# Designing a minibinder for a bacteriocin immunity protein

The target is a bacteriocin immunity protein from Secundilactobacillus.

Target sequence: MYRKKVEAQQIRLLSMINDLLGQNLNPEERIILTTAKKRLERSAYLPSVVGNLRAELTPLAIKRALSKDVGHLYLMINNDEFSHKGFGGGLAFIFAGMFR

Starting binder sequence: SDEEDEVFQLMILISVLLYKLKKASDENQDEILKEIARYAAEIFKKSSPSSKQVRKFWRVVSKEIANVRGGKDYKKIEKKFMKALEKELKKEQ

The predicted pose of the binder on its target:
């Protein structure tokens, strides 16, 4: 059960990254996501992949340079989406409610 | 819209600050909370949320603050953040 949850999260993260790579990203975002994709395809330790994504995307977040769709990924990795416990809330959910 | 995009970027910045709070000393905690409150006030100015949306935002942010600090003083942190947010909202008059 725990192993299946981690595998599901890994598959979901890889699917999200593949979808984002199909979009017109700025060069820095493309490099960061391509690196994460390769690590996931090599079955790298998921918390390490998430940690690297967070660390590499944070400078872009500070500069307000994240694209909207990559920004959603960033919010997901920051809101415990990839912990052992599911969370339905977080900043992305509040944002959606404010403009719907 | 340009306002929707600006609010989204401000929420991303709050997410950065919540992560910084995880490693912050007690001395730096208040400054980080002030920054989060400043961005939250700007979000409310741009999106004009309902009272229910404000309360939910406040609870989500306060819960994240309590989670990242590992604290059992959830109510103390909520009160501290609410005071900071109220102060920032008065500046926006």
């Amino acid at each position: 059960m725990y192993r299946k949850k981690v595998e599901a999260q890994q598959i979901r993260l890889l699917s999200m990254i593949n979808d984002l790579l199909g979009q017109n990203l700025n060069p820095e975002e493309r490099i960061i996501l391509t690196t994460a994709k390769k690590r996931l395809e090599r079955s790298a330790y998921l918390p390490s992949v998430v940690g690297n994504l967070r660390a590499e995307l944070t400078p872009l977040a500070i500069k307000r340079a994240l694209s909207k769709d990559v920004g959603h990924l960033y919010l997901m990795i920051n809101n415990d989406e990839f912990s052992h416990k599911g969370f339905g809330g977080g900043l992305a959910f509040i944002f959606a409610g404010m403009f719907r | 819209s340009d306002e929707e995009d600006e609010v989204f970027q401000l929420m991303i910045l709050i997410s950065v600050l919540l992560y910084k709070l995880k490693k912050a000393s007690d001395e730096n905690q208040d400054e980080i909370l002030k920054e989060i409150a400043r961005y939250a006030a700007e979000i409310f100015k741009k999106s004009s949320p309902s009272s229910k949306q404000v309360r939910k935002f406040w609870r989500v942010v306060s819960k994240e603050i309590a989670n990242v600090r590992g604290g059992k003083d959830y109510k103390k942190i909520e009160k501290k953040f609410m005071k900071a947010l109220e102060k920032e909202l008065k500046k926006e008059q």

Every structure and binding outcome here comes from computation, and none has been measured.

## The binder's first and third helices

Problem: If the binder's E3Q/F8Y variant were made, would it be predicted to lose grip on the target?

Solution: Yes, its predicted grip loosens, and the starting design remains the reference. In helix 1, E3 only grazes target F99, while F8 rests against target K68, G71, H72, L75 and F95. Tyrosine's hydroxyl might fit poorly there, but the variant cannot be placed reliably, so neither replacement can be singled out.

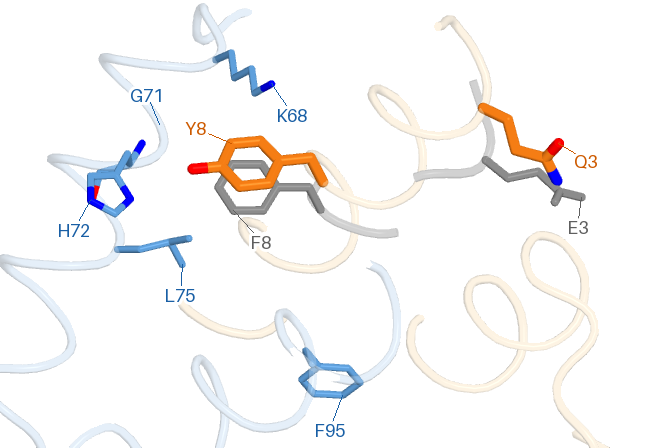
F8Y and E3Q are shown with target K68, G71, H72, L75 and F95, with old side chains gray, new ones orange and target residues blue. Dashes in these pictures mark polar contacts in a single prediction; the text goes by what most predictions agree on, which may be fewer bonds.

Problem: Is Q9N/L13A/V61F bad news for predicted binding?

Solution: Yes, it is bad news. In the reference, Q9 touches target R64 and hydrogen-bonds to the target's L66 backbone, L13 meets target I62 and R64, and V61 in helix 3 brushes target L91. Shortening the first two side chains could sacrifice their contacts, though the variant's position is too uncertain to tell.

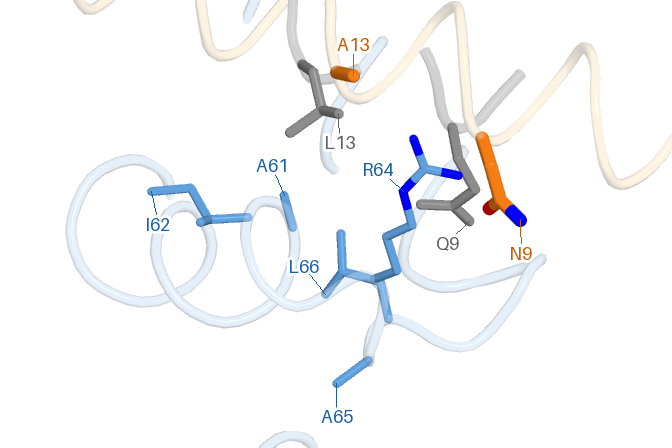
Q9N and L13A are shown near target I62, R64 and L66.

Problem: If you tried E3L/F57L/V61M, what would you expect for binding?

Solution: Essentially no predicted change, so the reference stays. Of the original residues, only F57 in helix 3 makes a firm contact, with target I94. Leucine keeps that position hydrophobic, but without a dependable model of the complex its contacts are unknown.

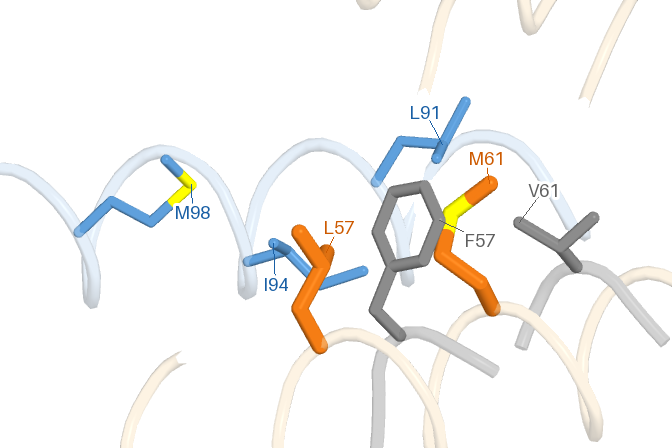
F57L and V61M are shown with target L91, I94 and M98.

## The middle of helix 1

Problem: Would the S15Y variant lose grip in the prediction?

Solution: Yes, its predicted grip loosens, and it is set aside. The small S15 hydrogen-bonds to target N78. A much larger ring may be hard to accommodate as this reference sits on the target, but no trustworthy arrangement emerges to test that idea.

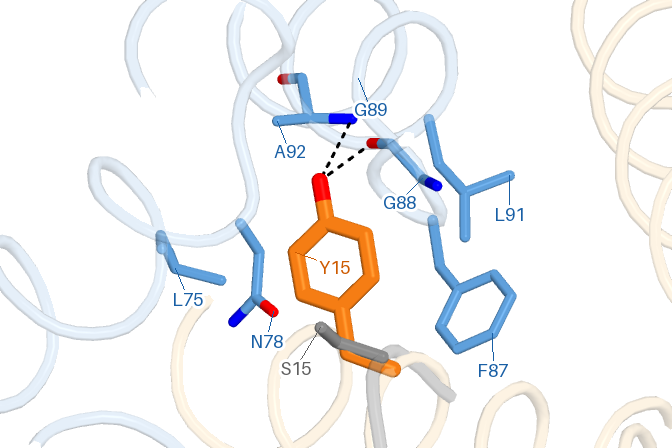
S15Y is shown with target L75, N78, F87 and L91.

Problem: May I ask whether V16A is bad news for predicted binding?

Solution: No, it is very good news, and this variant becomes the reference. V16 lies against target T58 and Y74, whereas A16 lies against target I62 and Y74. Binder Y19 gains target A55 and T58, and binder K20 gains target I62. Meanwhile, binder Q9 loses target R64 and L66, and binder I12 also loses L66. Removing valine's branches probably lets the helix settle differently, so a smaller side chain can improve the fit of its neighbours.

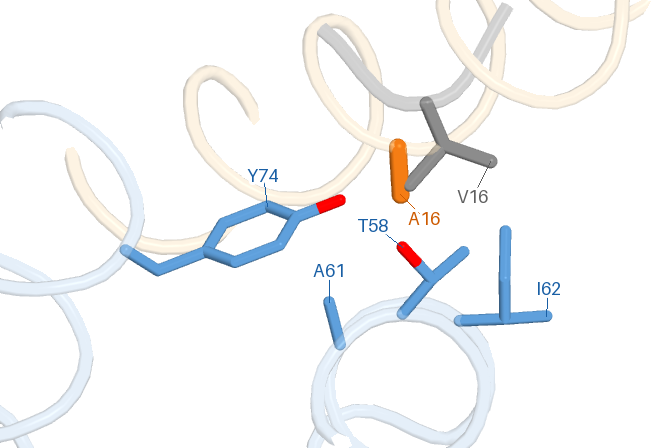
V16A is shown with target T58, A61, I62 and Y74.

## Around the target's F87 to F99 stretch

Problem: What binding outcome would you anticipate from F8Q/L10F/M11V?

Solution: Essentially no predicted change, and the reference is kept. Q8 only skims target K68, G71, H72 and L75, where F8 sat firmly. F10 brushes target R64, while L10 had no stable partner. V11 keeps M11's contacts with target A92 and F95 and adds L75, and binder K46 picks up target F99. Either the ring at position 8 is dispensable or the gains offset its loss.

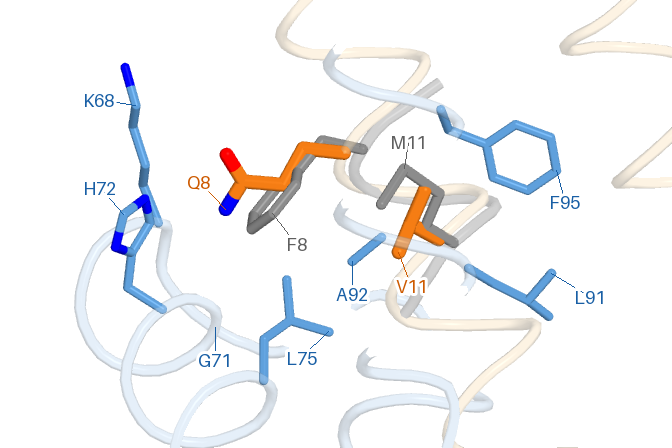
F8Q and M11V are shown with target K68, H72, L75, A92 and F95.

Problem: If V7L/L18V/E64D were made, would its modelled grip weaken?

Solution: No, it stays about the same, so the reference stands. L7 keeps target F99 but gives up F95, and V18, like L18, makes only glancing contacts. In helix 3, D64 retains E64's contact with target F87 and adds a hydrogen bond to the target's G88 backbone. Binder V61 and V68 gain target L91 and F87, respectively, while binder E4 loses F99. These conservative replacements seem merely to trade contacts.

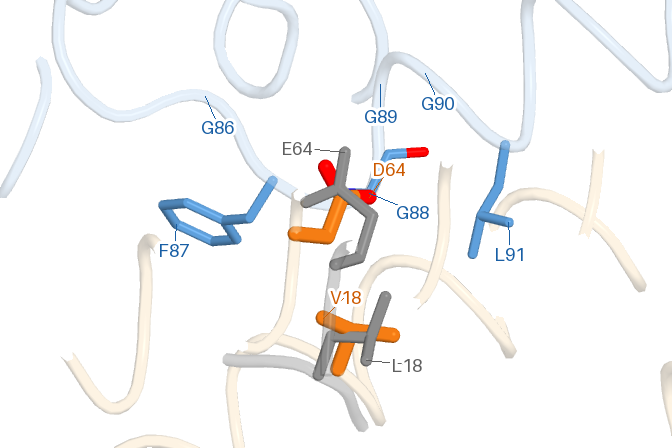
E64D and L18V are shown with target F87, G88 and L91.

Problem: Is E4Y/A16N bad news for the binder's predicted affinity?

Solution: Yes, it is very bad news, and both replacements are dropped. In the reference, E4 touches target F99, and A16 fits against target I62 and Y74. The variant finds no reliable placement. A larger, polar asparagine plausibly disturbs the site where alanine outperformed valine, although E4Y may contribute.

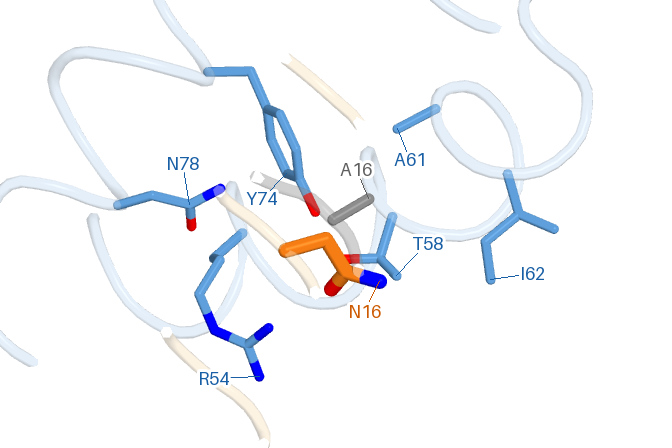
A16N is shown with target T58, A61, I62 and Y74.

Problem: If you tried E4M/P49W, what would you expect for binding?

Solution: Essentially no predicted change, leaving the reference in place. M4 meets target F99 as E4 did, and W49, in a loop, meets target M98 as P49 did. Binder K22 gains target F87, and binder E64 gains target G88 and a hydrogen bond to the G90 backbone. Extra hydrophobic bulk on the same partners brings no evident benefit.

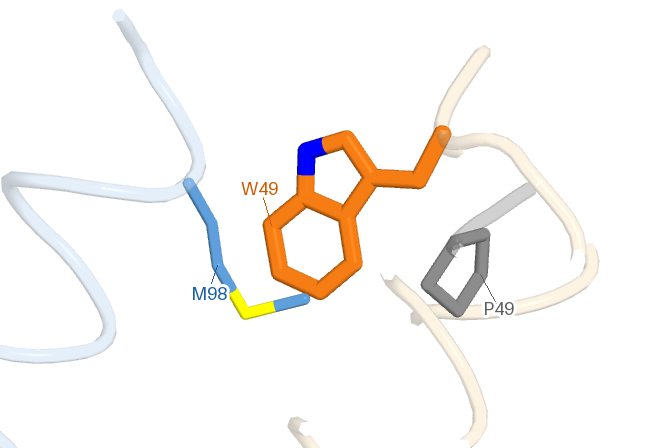
P49W is shown with target M98.

## Facing target Y74, L91 and I94

Problem: Would the I14K variant be predicted to lose grip?

Solution: Yes, its predicted grip loosens greatly, and I14 is kept. K14 still touches target L91, as isoleucine did, but binder E4 loses target F99 and binder L13 loses target R64. The likely cost is a charged group in hydrophobic surroundings, showing that a contact can persist while its chemistry worsens.

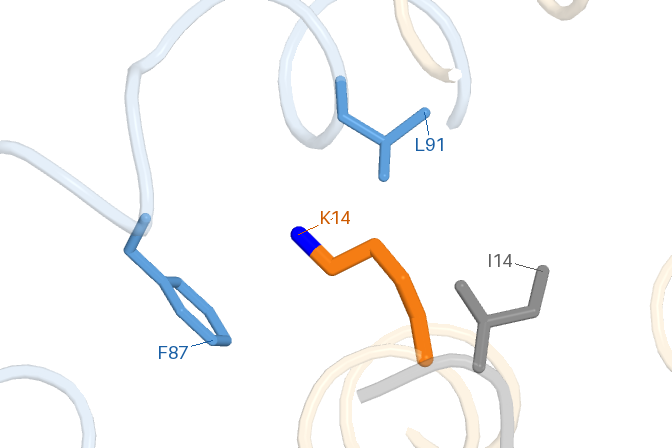
I14K is shown with target F87 and L91.

Problem: Would E4Y/K56I/V60H be bad news for computed binding?

Solution: No, it is neither good nor bad, and the reference holds. Y4 has only a faint contact with target F99. In helix 3, I56 lets go of target I94, which K56 touched, while H60 keeps V60's partners, target G90 and I94. Binder F8 loses target K68. Since E4Y is tolerated here, A16N looks the likelier cause of the E4Y/A16N decline.

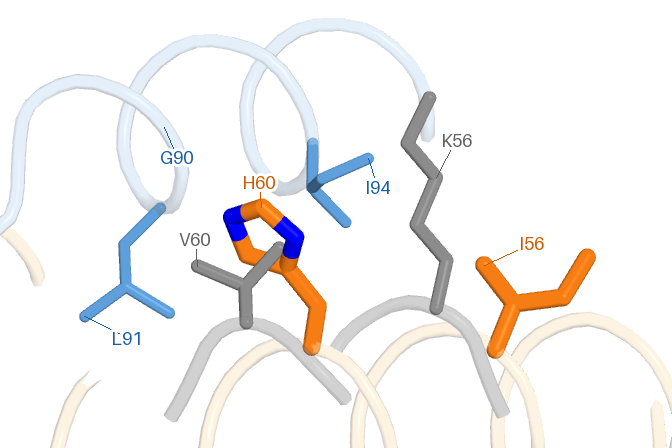
V60H and K56I are shown with target G90, L91 and I94.

Problem: What would you anticipate for binding with I12W/Y19D/E64T?

Solution: A large predicted decline, so none of these is kept. In the reference, I12 nestles among target A61, G71, Y74 and L75, Y19 covers target R54, A55 and T58, and E64 meets target F87. Tryptophan could overfill the first site and aspartate could strip packing from the second, but the variant has no credible docked structure to separate the causes.

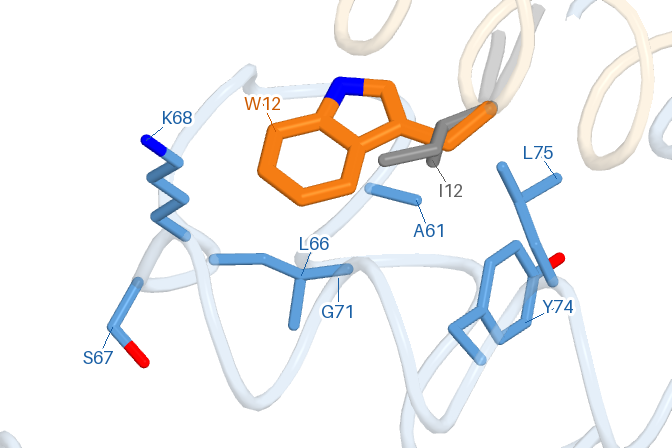
I12W is shown with target A61, G71, Y74 and L75.

## Helices 1 and 2

Problem: If S15Y/S47T were made, would its predicted grip loosen?

Solution: No, it tightens, and this variant becomes the reference. Where S15 only hydrogen-bonded to target N78, Y15 lies against target L75, N78, F87, L91 and F95 and hydrogen-bonds to N79 and the A92 backbone. In helix 2, position 47 switches from target F99 to M98. Binder Q9 gains target R64 and binder M11 gains F99, while binder I14 loses L91.

S15Y alone lowered predicted binding in the starting design. The shift that came with A16 may have made room for the ring, although T47 could also matter.

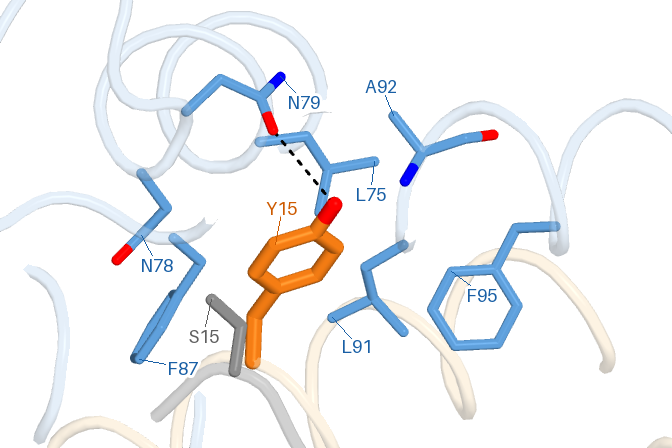
S15Y is shown with target L75, N78, N79, F87, L91, A92 and F95.

Problem: May I ask whether E27K is bad news for predicted binding?

Solution: No, it is neither good nor bad, and E27 stays. Neither side chain at this helix 2 position has a lasting contact with the target, which probably explains why reversing the charge matters so little.

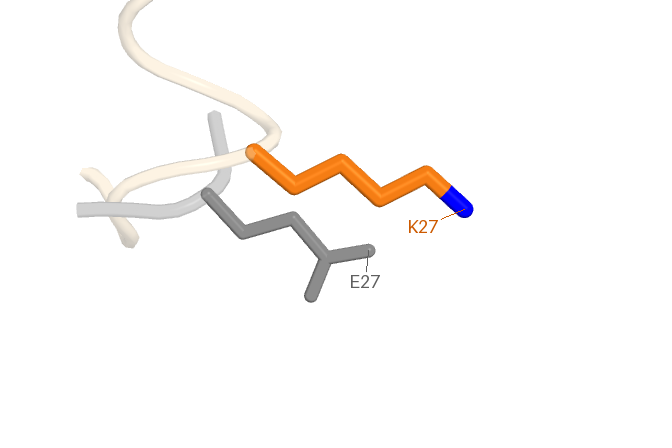
E27K is shown with no target residue near enough to draw.

Problem: If you tried V7S/M11F/Y15F, what binding outcome would you expect?

Solution: A steep predicted decline, so the reference is unchanged. S7 still touches target F99. F11 keeps target F95 and exchanges F99 for L75 and L91. F15 retains most of tyrosine's packing but loses target F95 and both hydrogen bonds. Binder F8 gains F95 as binder F57 loses it, binder T47 gains F99, and binder Q9 loses target R64. The missing hydroxyl is a plausible cause, as is crowding by F11.

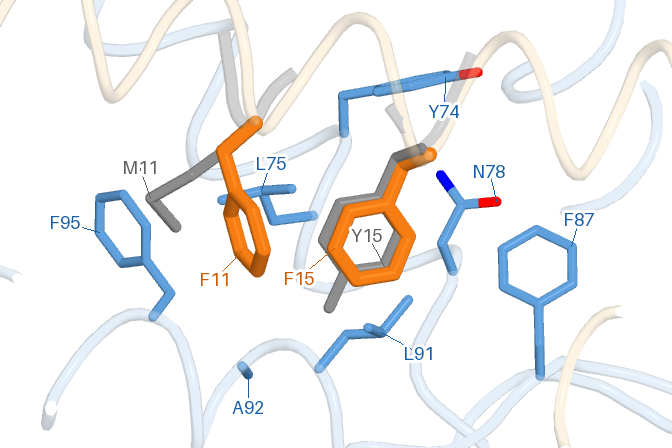
Y15F and M11F are shown with target L75, N78, F87, L91 and F95.

## Near target T58, N78 and F95

Problem: Would the F8N/Y19N/L89I variant lose grip in the model?

Solution: No, its predicted grip tightens, and it becomes the reference. N19 gives up Y19's contacts with target R54 and A55, keeps T58, adds F87, and hydrogen-bonds to target Y74 and N78. N8 largely withdraws from the patch F8 covered, and position 89 in helix 4 has no steady target partner either way. Binder M11 gains target L75, binder Q53 hydrogen-bonds to the target's G97 backbone, and binder Q9 loses target R64. The amide of N19, which both donates and accepts hydrogen bonds, offers an explanation, but no variant isolates it.

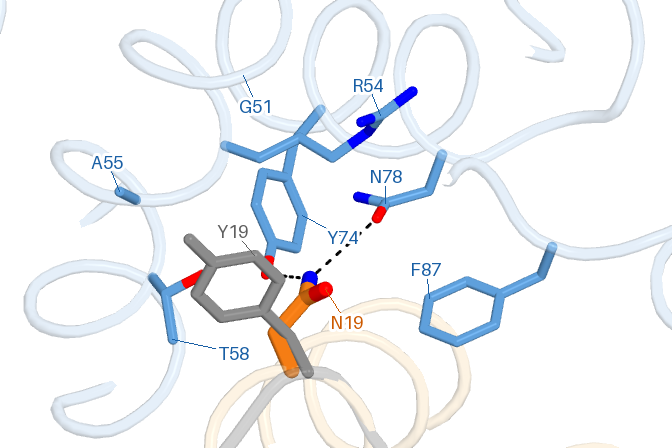
Y19N is shown with target R54, T58, Y74, N78 and F87.

Problem: Is K20L/F57S/N67K bad news for predicted binding?

Solution: Yes, it is bad news, and the reference is retained. L20 sits more firmly on target T58 and I62 than K20 did, and position 67 remains without a stable contact. S57 keeps only target I94, losing F57's contacts with F95 and M98. Despite a few gains elsewhere, binder M11 loses target L75 and F99, and binder I14 loses F95. A small, polar serine probably leaves this hydrophobic patch poorly covered, though the other replacements may contribute.

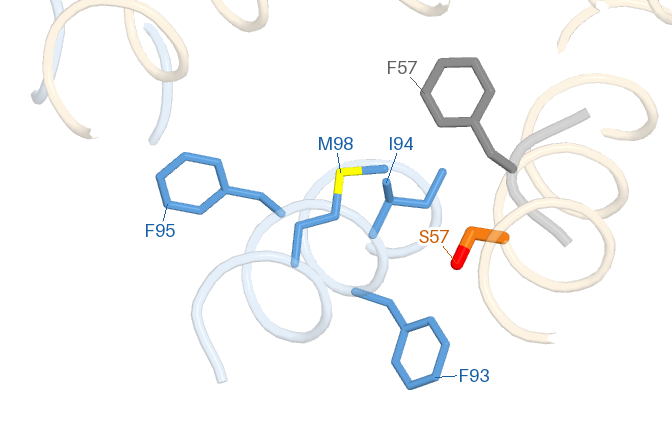
F57S is shown with target F93, I94, F95 and M98.

Problem: What would you anticipate for binding with Y15Q?

Solution: A large predicted decline, so Y15 stays. Q15 touches target Y74, N78 and L91 but loses L75, F87, F95 and the hydrogen bond to N79. Binder L18 and N19 lose F87 too, and binder M11 loses target F99, while binder I14 and F57 gain L91. This lone replacement suggests that a flexible amide cannot substitute for tyrosine's broad ring and hydroxyl.

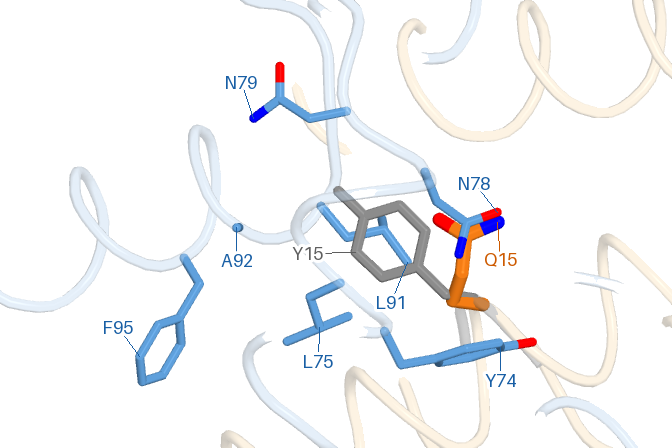
Y15Q is shown with target Y74, L75, N78, N79, L91 and F95.

## What the target wants from a binder

The best design carries F8N/S15Y/V16A/Y19N/S47T/L89I. It is predicted to bind far better than the starting design, with a confidently modelled interface.

Final binder sequence: SDEEDEVNQLMILIYALLNKLKKASDENQDEILKEIARYAAEIFKKTSPSSKQVRKFWRVVSKEIANVRGGKDYKKIEKKFMKALEKEIKKEQ

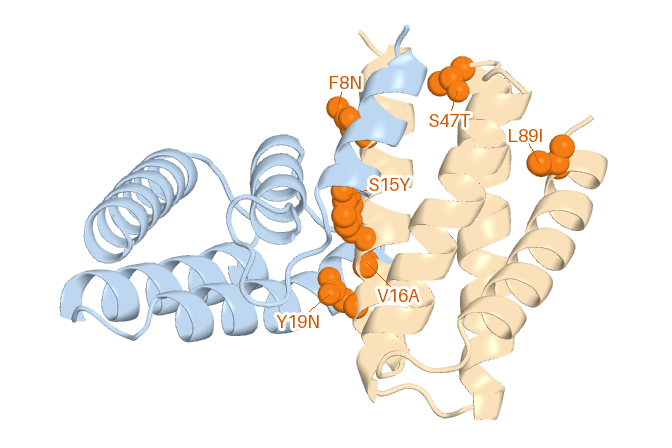
The whole final complex is shown with the target pale blue, the binder pale orange and side chains that differ from the start as orange spheres.

The predictions favor a binder centred on the middle of helix 1. The clearest preferences are a small alanine at 16 against target A61, I62 and Y74, a hydrophobic residue at 14 near target L91 and F95, and, with A16 in place, tyrosine at 15 to span target L75, F87, L91 and F95 and hydrogen-bond to N79.

With less certainty, because these positions changed only in combinations, the predictions favor isoleucine at 12 against target Y74 and L75, asparagine at 19 to hydrogen-bond with target Y74 and N78, and a large hydrophobic residue at 57 over target I94, F95 and M98. Binder positions 4, 49, 56, 60 and 64 appear to tolerate some variation, and position 8 need not be aromatic.

The predictions argue against lysine at 14, extra bulk at 16 and glutamine at 15. More tentatively, they discourage losing the hydroxyl at 15, enlarging 12 to tryptophan and shrinking 57 to serine.